Substitutions in an antibody Fv modeled against a Geodermatophilus PqqD family protein

The target was a PqqD family protein from Geodermatophilus, or possibly one domain of it.

Target sequence (residues unprefixed): MTDVLAIEPQGEHQFVVRMSRREETAESWSNLSPGILDDLGVREDDEEVLVRRTVAYLLEHQDVADFPDVVELEDVVATYADYLDVIRSATSR

Starting Fv (heavy chain H: and light chain L:, each numbered sequentially): VH: QVQLVQSGAEVKKPGASVKVSCKASGYTLTNDDIHWVRQAPGQGLEYMGWITLYNGDTNYAQKFQGRVTMTRDTSISTVYMEVRRLRSDDTAVYYCATPRLSNDVWGQGTLVTVSS VL: DIVMTQSPSSLSASVGDRVTITCRASQNISRLLHWYQHEPGKAPKLLIYAASRLGGGVTSRFSGSGSGTDFTLTISTLQPEDFATYYCLQYYSSVLTFGGGTKVDIK

Folding the sequences together gives this model.
Amino acid sequence: MTDVLAIEPQGEHQFVVRMSRREETAESWSNLSPGILDDLGVREDDEEVLVRRTVAYLLEHQDVADFPDVVELEDVVATYADYLDVIRSATSR
Amino acid sequence: QVQLVQSGAEVKKPGASVKVSCKASGYTLTNDDIHWVRQAPGQGLEYMGWITLYNGDTNYAQKFQGRVTMTRDTSISTVYMEVRRLRSDDTAVYYCATPRLSNDVWGQGTLVTVSS
Amino acid sequence: DIVMTQSPSSLSASVGDRVTITCRASQNISRLLHWYQHEPGKAPKLLIYAASRLGGGVTSRFSGSGSGTDFTLTISTLQPEDFATYYCLQYYSSVLTFGGGTKVDIK
Repeated sequence: MTDVLAIEPQGEHQFVVRMSRREETAESWSNLSPGILDDLGVREDDEEVLVRRTVAYLLEHQDVADFPDVVELEDVVATYADYLDVIRSATSR
Repeated sequence: QVQLVQSGAEVKKPGASVKVSCKASGYTLTNDDIHWVRQAPGQGLEYMGWITLYNGDTNYAQKFQGRVTMTRDTSISTVYMEVRRLRSDDTAVYYCATPRLSNDVWGQGTLVTVSS
Repeated sequence: DIVMTQSPSSLSASVGDRVTITCRASQNISRLLHWYQHEPGKAPKLLIYAASRLGGGVTSRFSGSGSGTDFTLTISTLQPEDFATYYCLQYYSSVLTFGGGTKVDIK
């Protein structure tokens, strides 16, 4: 199980995420462009939850050692065909 | 940087099967989905489905359910796309691709000709 | 599957013309649409991503607009190398779909 140790807002829809699994650690920057946030209907106070879910999703698709230094949300949407389905299912009522 | 290299052209008879390979390089990017698209002569681009190299998950367009199987061999960073019970209208150029926003990568295409 | 309706299916134009191609989605797909250029014998080339953003190395003669269900690709000043077939592709759904294509021929 991978532990997200910290998610730290940096302003302007940017976050630093620290994570670990066993003895491997990684630090990554998550960028949530305003355009994609509007498209997904994500409010500012929900951005950290989105970052957490996105990191959890990506850790089901790569190891901590291979986790990208920078995550652009638009890239995740374009790269992983089922990402939106998974994220919407987790947040849907 | 990711490159996608496909196997060579094939000539098949109706009823046979064809298996096209697509080899990805650039291992950090092989965790992406690999998509398959074809184009028959005089027709538009047709989406077939995708496979994830990391875990082998697949999703097929409805038209291809039951006739198409995608598999992987992670030891050589290769995916395979097989079309069974070939018909003449399966004659097409088959492409593999990994979609990226600014760095979309496509294989060179594999011509599959189905003729009696 | 999300149906992408592209129009026109073909057009004839001269070098220097302004060309407009449209794509309509059967449901709201936000801005999650690409435009591709395809020449026979070559792999498709990404022109526009996320409805309006230029792909790497793509000339600014190409532009895209739209959101929701209605999308437009514009070529401001048609050049000889632009005679090709153009496709929209939605990536909103986990089953991607292309539009039917628009063939741009020399007049």

All structures were computed, and every effect on binding is a prediction drawn from them rather than a measurement.

The variant carrying H:D33G, H:Y54N and L:S30E was a poorer predicted binder than the starting parent sequence. H:D33 in CDR-H1 had hydrogen-bonded to the backbone of A81, H:Y54 in CDR-H2 to D63, and L:S30 in CDR-L1 to D39. The variant could not be placed reliably. Removing or shortening side chains and setting a glutamate beside acidic D39 could each have contributed.

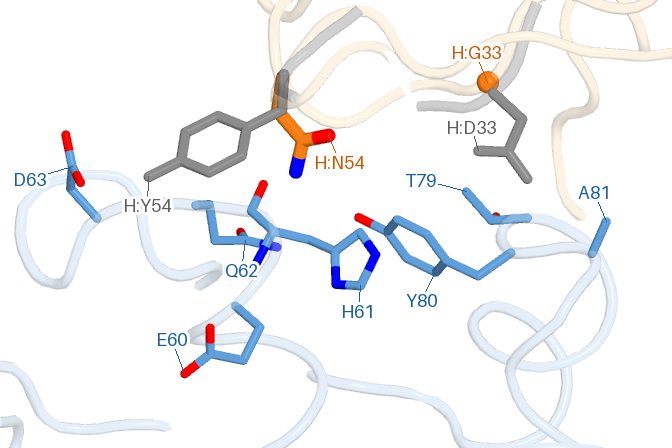
H:Y54N and H:D33G overlaid on the parent pose near E60–D63 and T79–A81, with old side chains gray, new ones orange and target residues blue. Here and below, any dashes link polar atoms that lie close in one sampled model; the text follows the consensus of the predictions, so the two can differ.

With L:Y92R in CDR-L3, predicted affinity fell. The tyrosine had rested against R88 and hydrogen-bonded to it. An arginine would bring like charges together, although the variant's pose was too uncertain to confirm this.

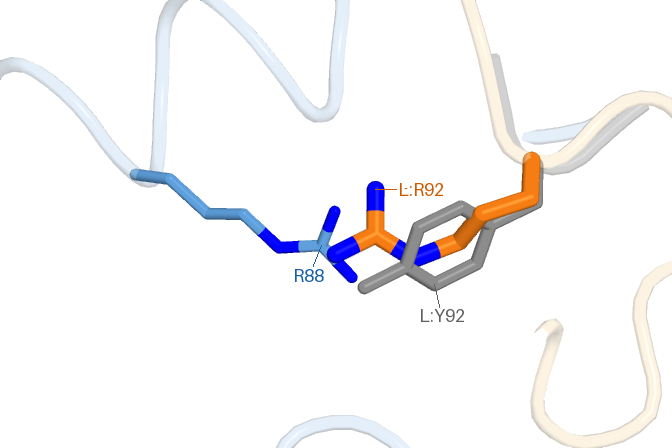
L:Y92R overlaid on the parent pose beside R88.

L:S94T, also in CDR-L3, came out behind in the prediction. The serine had lain against D82 and hydrogen-bonded to D85. No dependable pose emerged, but since threonine retains a hydroxyl, its extra methyl group may have fitted poorly.

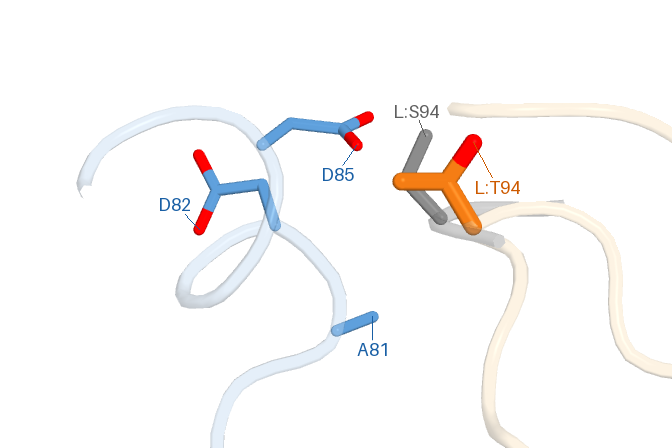
L:S94T with A81, D82 and D85.

L:R31H in CDR-L1 gave a predicted gain. The arginine had formed a salt bridge with D39 and a hydrogen bond to the G35 backbone. Histidine instead packed against G35, I36 and E74 and hydrogen-bonded to E74. Its compact ring apparently suited this pair of helices well enough to offset losing both the D39 salt bridge and that between L:R53 and E74, as well as a closer approach of H:D57 to like-charged D82. The variant became the parent sequence.

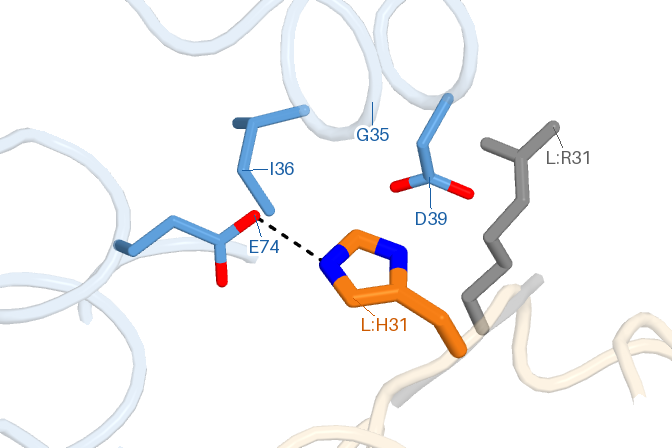
L:R31H among G35, I36, D39 and E74.

Combining H:D33G with L:S94A produced a predicted loss and an unresolved binding mode. Glycine removed the side chain that had engaged the A81 backbone, and alanine lacked a hydroxyl for D85. Either change could have been responsible.

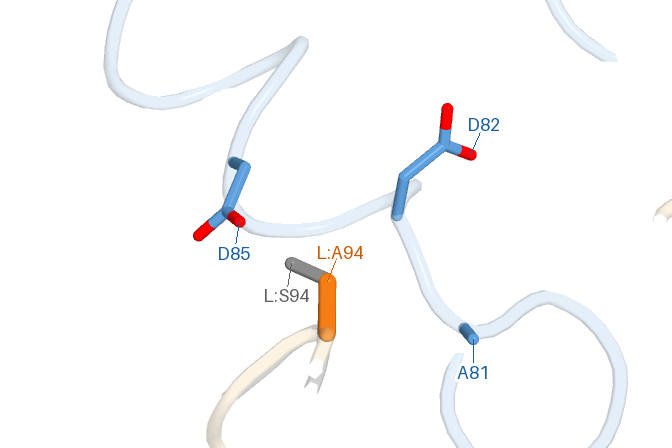
L:S94A overlaid on the parent pose near A81, D82 and D85.

H:D32P with L:Y49W left predicted affinity about the same, and the parent sequence was kept. H:D32 in CDR-H1 had only grazed T79, and proline merely brushed T79 and Y80. At framework position L:49, neither aromatic residue made lasting contact with the target.

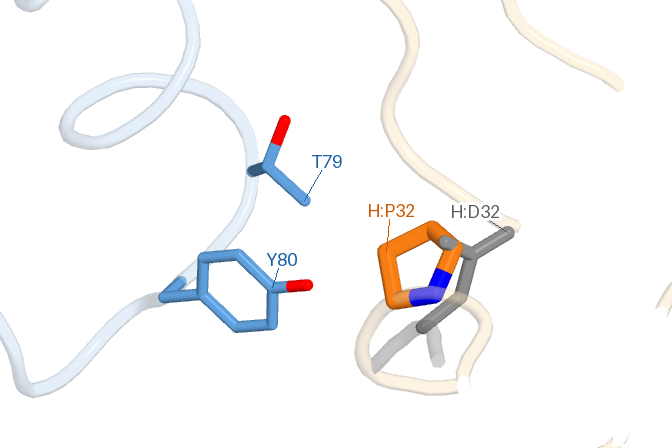
H:D32P near T79 and Y80.

L:Y91D in CDR-L3 was a much poorer predicted binder, with no well-defined pose. The tyrosine had covered V77 and A78, a nonpolar patch on an otherwise acidic helix. A short carboxylate side chain would probably cover it badly and be repelled by the surrounding charge.

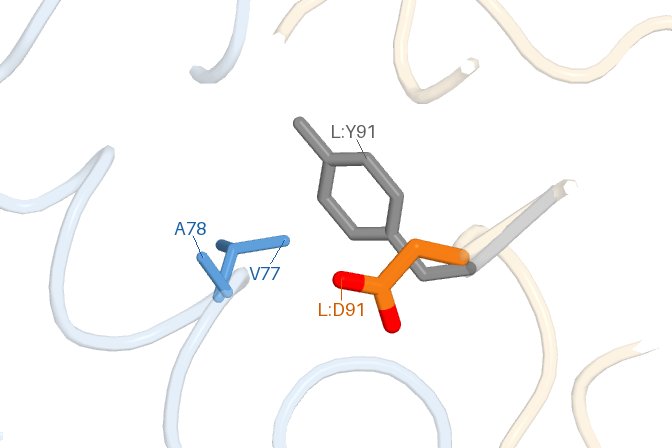
L:Y91D overlaid on the parent pose at V77 and A78.

Predicted affinity fell sharply for H:T30S with L:L32K, in CDR-H1 and CDR-L1 respectively. H:T30 had scarcely reached H61, whereas L:L32 had packed against V77. Placing a charge against that valine seemed the likelier cause, but the substitutions were not separated and the pose was uncertain.

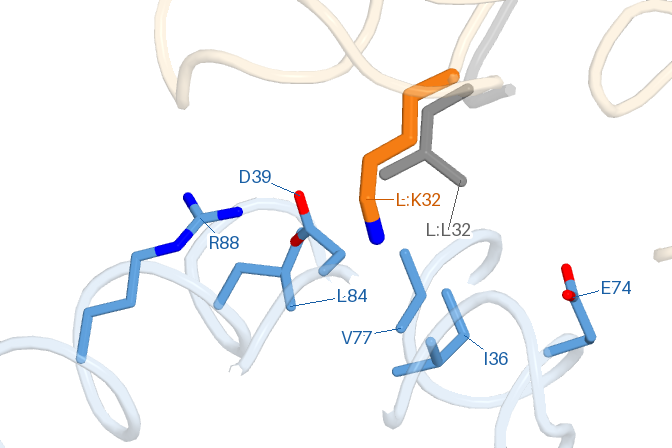
L:L32K overlaid on the parent pose among I36, D39, E74, V77, L84 and R88.

H:Y54L brought a large predicted loss. The tyrosine had lain along E60, H61 and Q62, where a helix runs into a loop, and hydrogen-bonded to D63. Leucine offers neither a flat ring nor a hydroxyl, which may explain why the variant found no reliable placement.

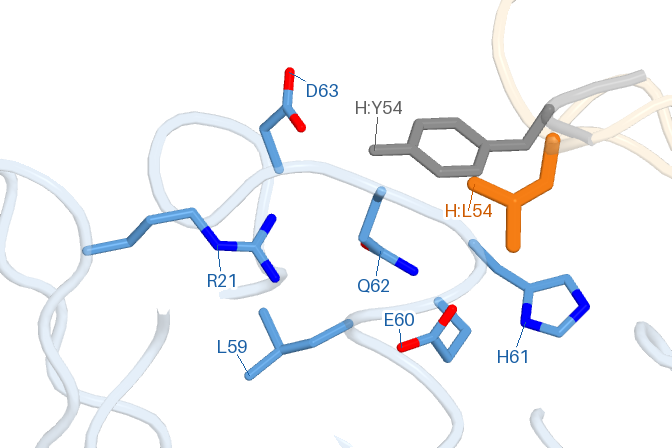
H:Y54L overlaid on the parent pose near R21 and L59–D63.

The combination of H:L101P, L:L32Y and L:Y49W came out ahead in the prediction. Where L:L32 had touched V77, tyrosine also reached I36 and L84 and hydrogen-bonded to D39, matching a nonpolar patch with an acidic rim. In CDR-H3, proline kept the leucine's contact with A78 but gave up E74 and D75. L:W49, which had made no lasting contact when paired with H:D32P, now lay across E74, D75 and A78, perhaps using room freed by the proline. Nearby, H:R100 gained packing against T79. No substitution could be credited alone, and all three entered the parent sequence.

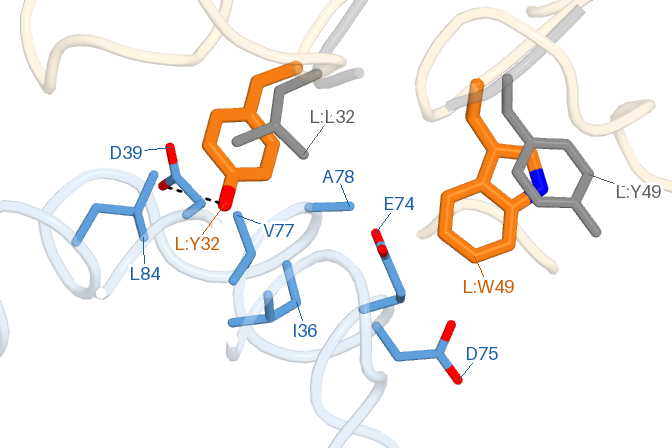
L:L32Y and L:Y49W with I36, D39, E74, D75, V77, A78 and L84.

H:P99H, L:W49K and L:Y91I together came out far behind in the prediction. H:P99 in CDR-H3 had packed against T79, which histidine only skimmed. Lysine at L:49 held no stable contact despite the nearby acids, and isoleucine at L:91 made only glancing contact with V77, A78 and L84. New hydrogen bonds to Y80 and D39 elsewhere apparently could not compensate for looser packing along this helix.

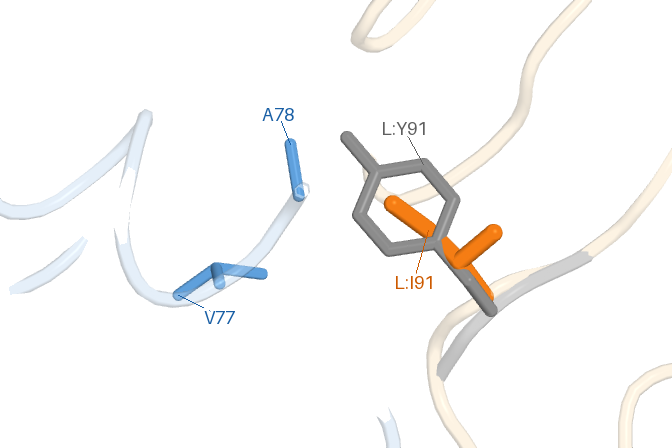
L:Y91I beside V77 and A78.

H:P101Y lowered predicted affinity. Tyrosine packed against D75 and hydrogen-bonded to it but lost the proline's contact with A78, while H:D57 drew close to D82. The new hydrogen bond seemed worth less than a compact fit against the helix.

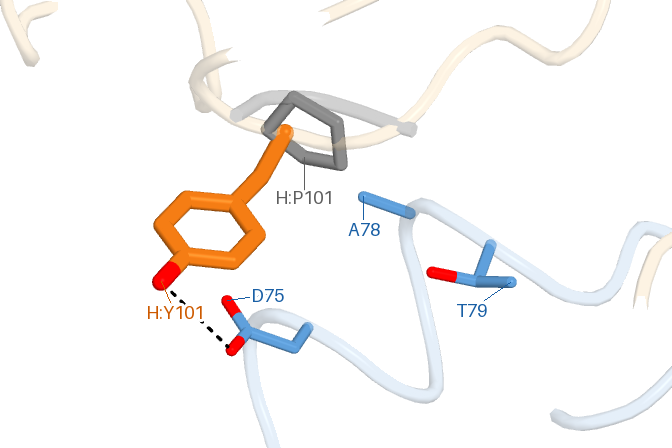
H:P101Y near D75, A78 and T79.

Pairing H:P101L with L:R53D in CDR-L2 gave a poorer predicted binder. Leucine regained E74 and D75, while L:W49 lost E74 and A78, suggesting competition for the same surface. L:R53 had by then recovered its salt bridge with E74, which aspartate could not form. Either effect might account for the loss.

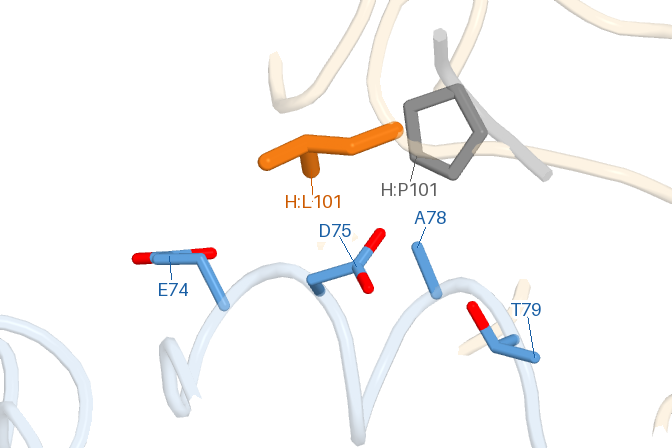
H:P101L with E74, D75, A78 and T79.

For L:S94V, predicted affinity dropped steeply. The binder shifted, and valine met target residue L5 instead of D82 and D85. The H:D33 hydrogen bond to A81 disappeared, as did packing of H:R100 on T79 and L:W49 on A78. Taken with the threonine and alanine variants, this suggested a need for a small, unbranched, polar side chain.

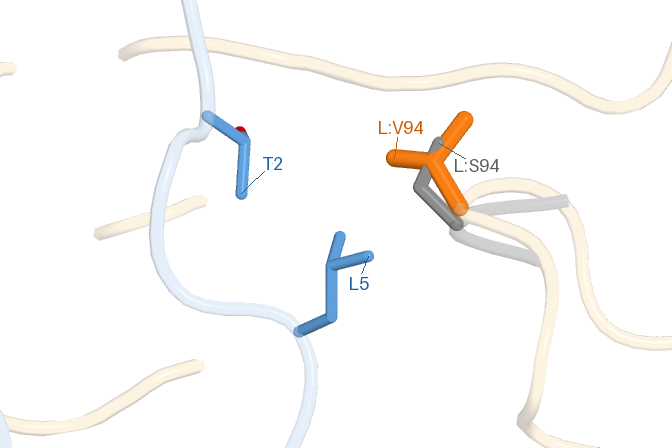
L:S94V near target residues T2 and L5, with the parent binder overlaid on the variant's pose.

H:Y54H, L:S30A and L:H31L jointly yielded a predicted loss. Histidine at H:54 touched H61 and hydrogen-bonded to the E60 backbone but did not reach Q62 or D63. Leucine at L:31 packed against I36, giving up G35 and the hydrogen bond to E74. Alanine at L:30 sat more closely against D39 than serine had. The lost hydrogen bonds to acidic side chains offered a plausible, though unisolated, explanation.

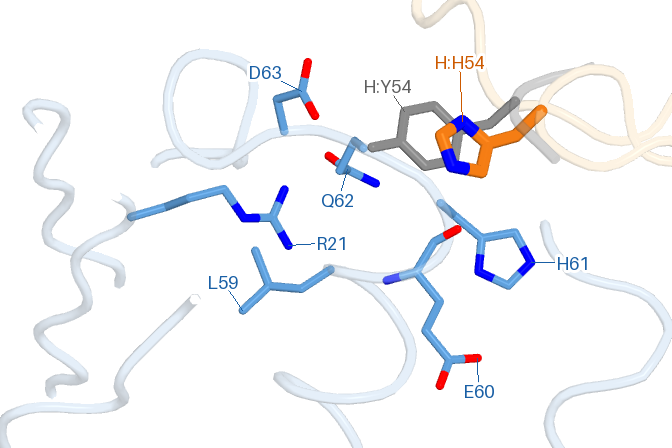
H:Y54H near R21 and L59–D63.

L:Y92R with L:L96Y, both in CDR-L3, was a better predicted binder and became the parent sequence. Tyrosine at L:96 packed against A81, which leucine had hardly reached. L:R92 gave up the former packing and backbone hydrogen bond with R88 and sat near its like charge. Since L:Y92R alone had been unfavorable, the added packing was the likelier source of the gain, although the background had changed and L:L96Y was never tested alone.

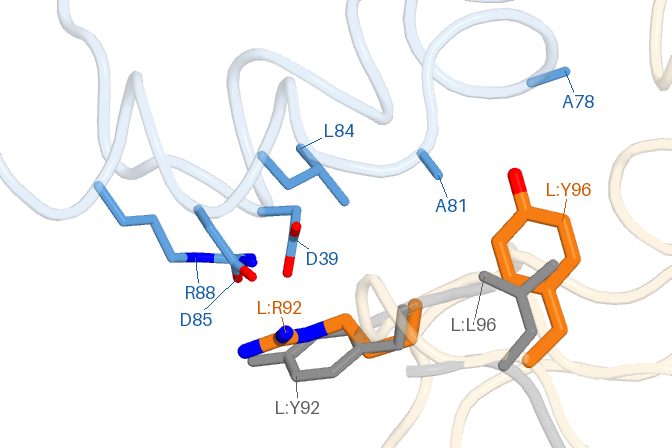
L:Y92R and L:L96Y with D39, A78, A81, L84, D85 and R88.

The best design overall carried H:L101P, L:R31H, L:L32Y, L:Y49W, L:Y92R and L:L96Y. It was a far better predicted binder than the starting Fv and had a confidently modeled interface.

Final sequence: VH: QVQLVQSGAEVKKPGASVKVSCKASGYTLTNDDIHWVRQAPGQGLEYMGWITLYNGDTNYAQKFQGRVTMTRDTSISTVYMEVRRLRSDDTAVYYCATPRPSNDVWGQGTLVTVSS VL: DIVMTQSPSSLSASVGDRVTITCRASQNISHYLHWYQHEPGKAPKLLIWAASRLGGGVTSRFSGSGSGTDFTLTISTLQPEDFATYYCLQYRSSVYTFGGGTKVDIK

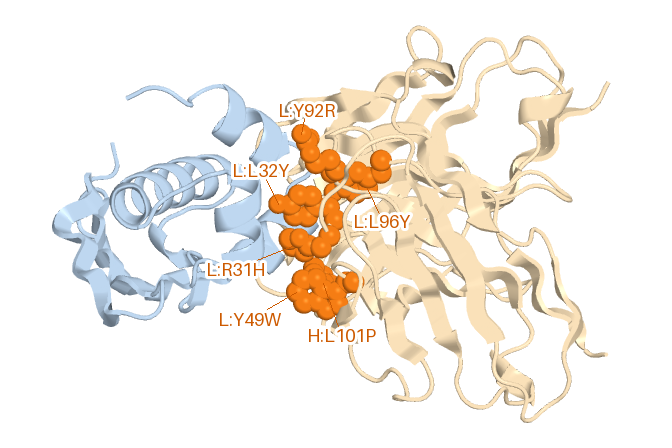
The final complex, with the target pale blue, the binder pale orange and side chains that differ from the start as orange spheres.

Overall, the predictions favored aromatic coverage of the target's nonpolar patches, with hydrogen bonds to the acids around them. The central surface from E74 to A81 was served by L:Y91 on V77 and A78, L:Y32 spanning I36, V77, L84 and D39, L:W49 on E74 and D75, and L:Y96 on A81, with a compact proline at H:101. Around it, the preferred designs kept tyrosine at H:54 for E60–D63, serine at L:94 for D82 and D85, histidine at L:31 and arginine at L:53 for E74, and aspartate at H:33 for the A81 backbone, although several of these were tested only in combination. The predictions argued against charged side chains facing V77 and A78, branching at L:94, bulk at H:101 alongside L:W49, and loss of the tyrosine at H:54.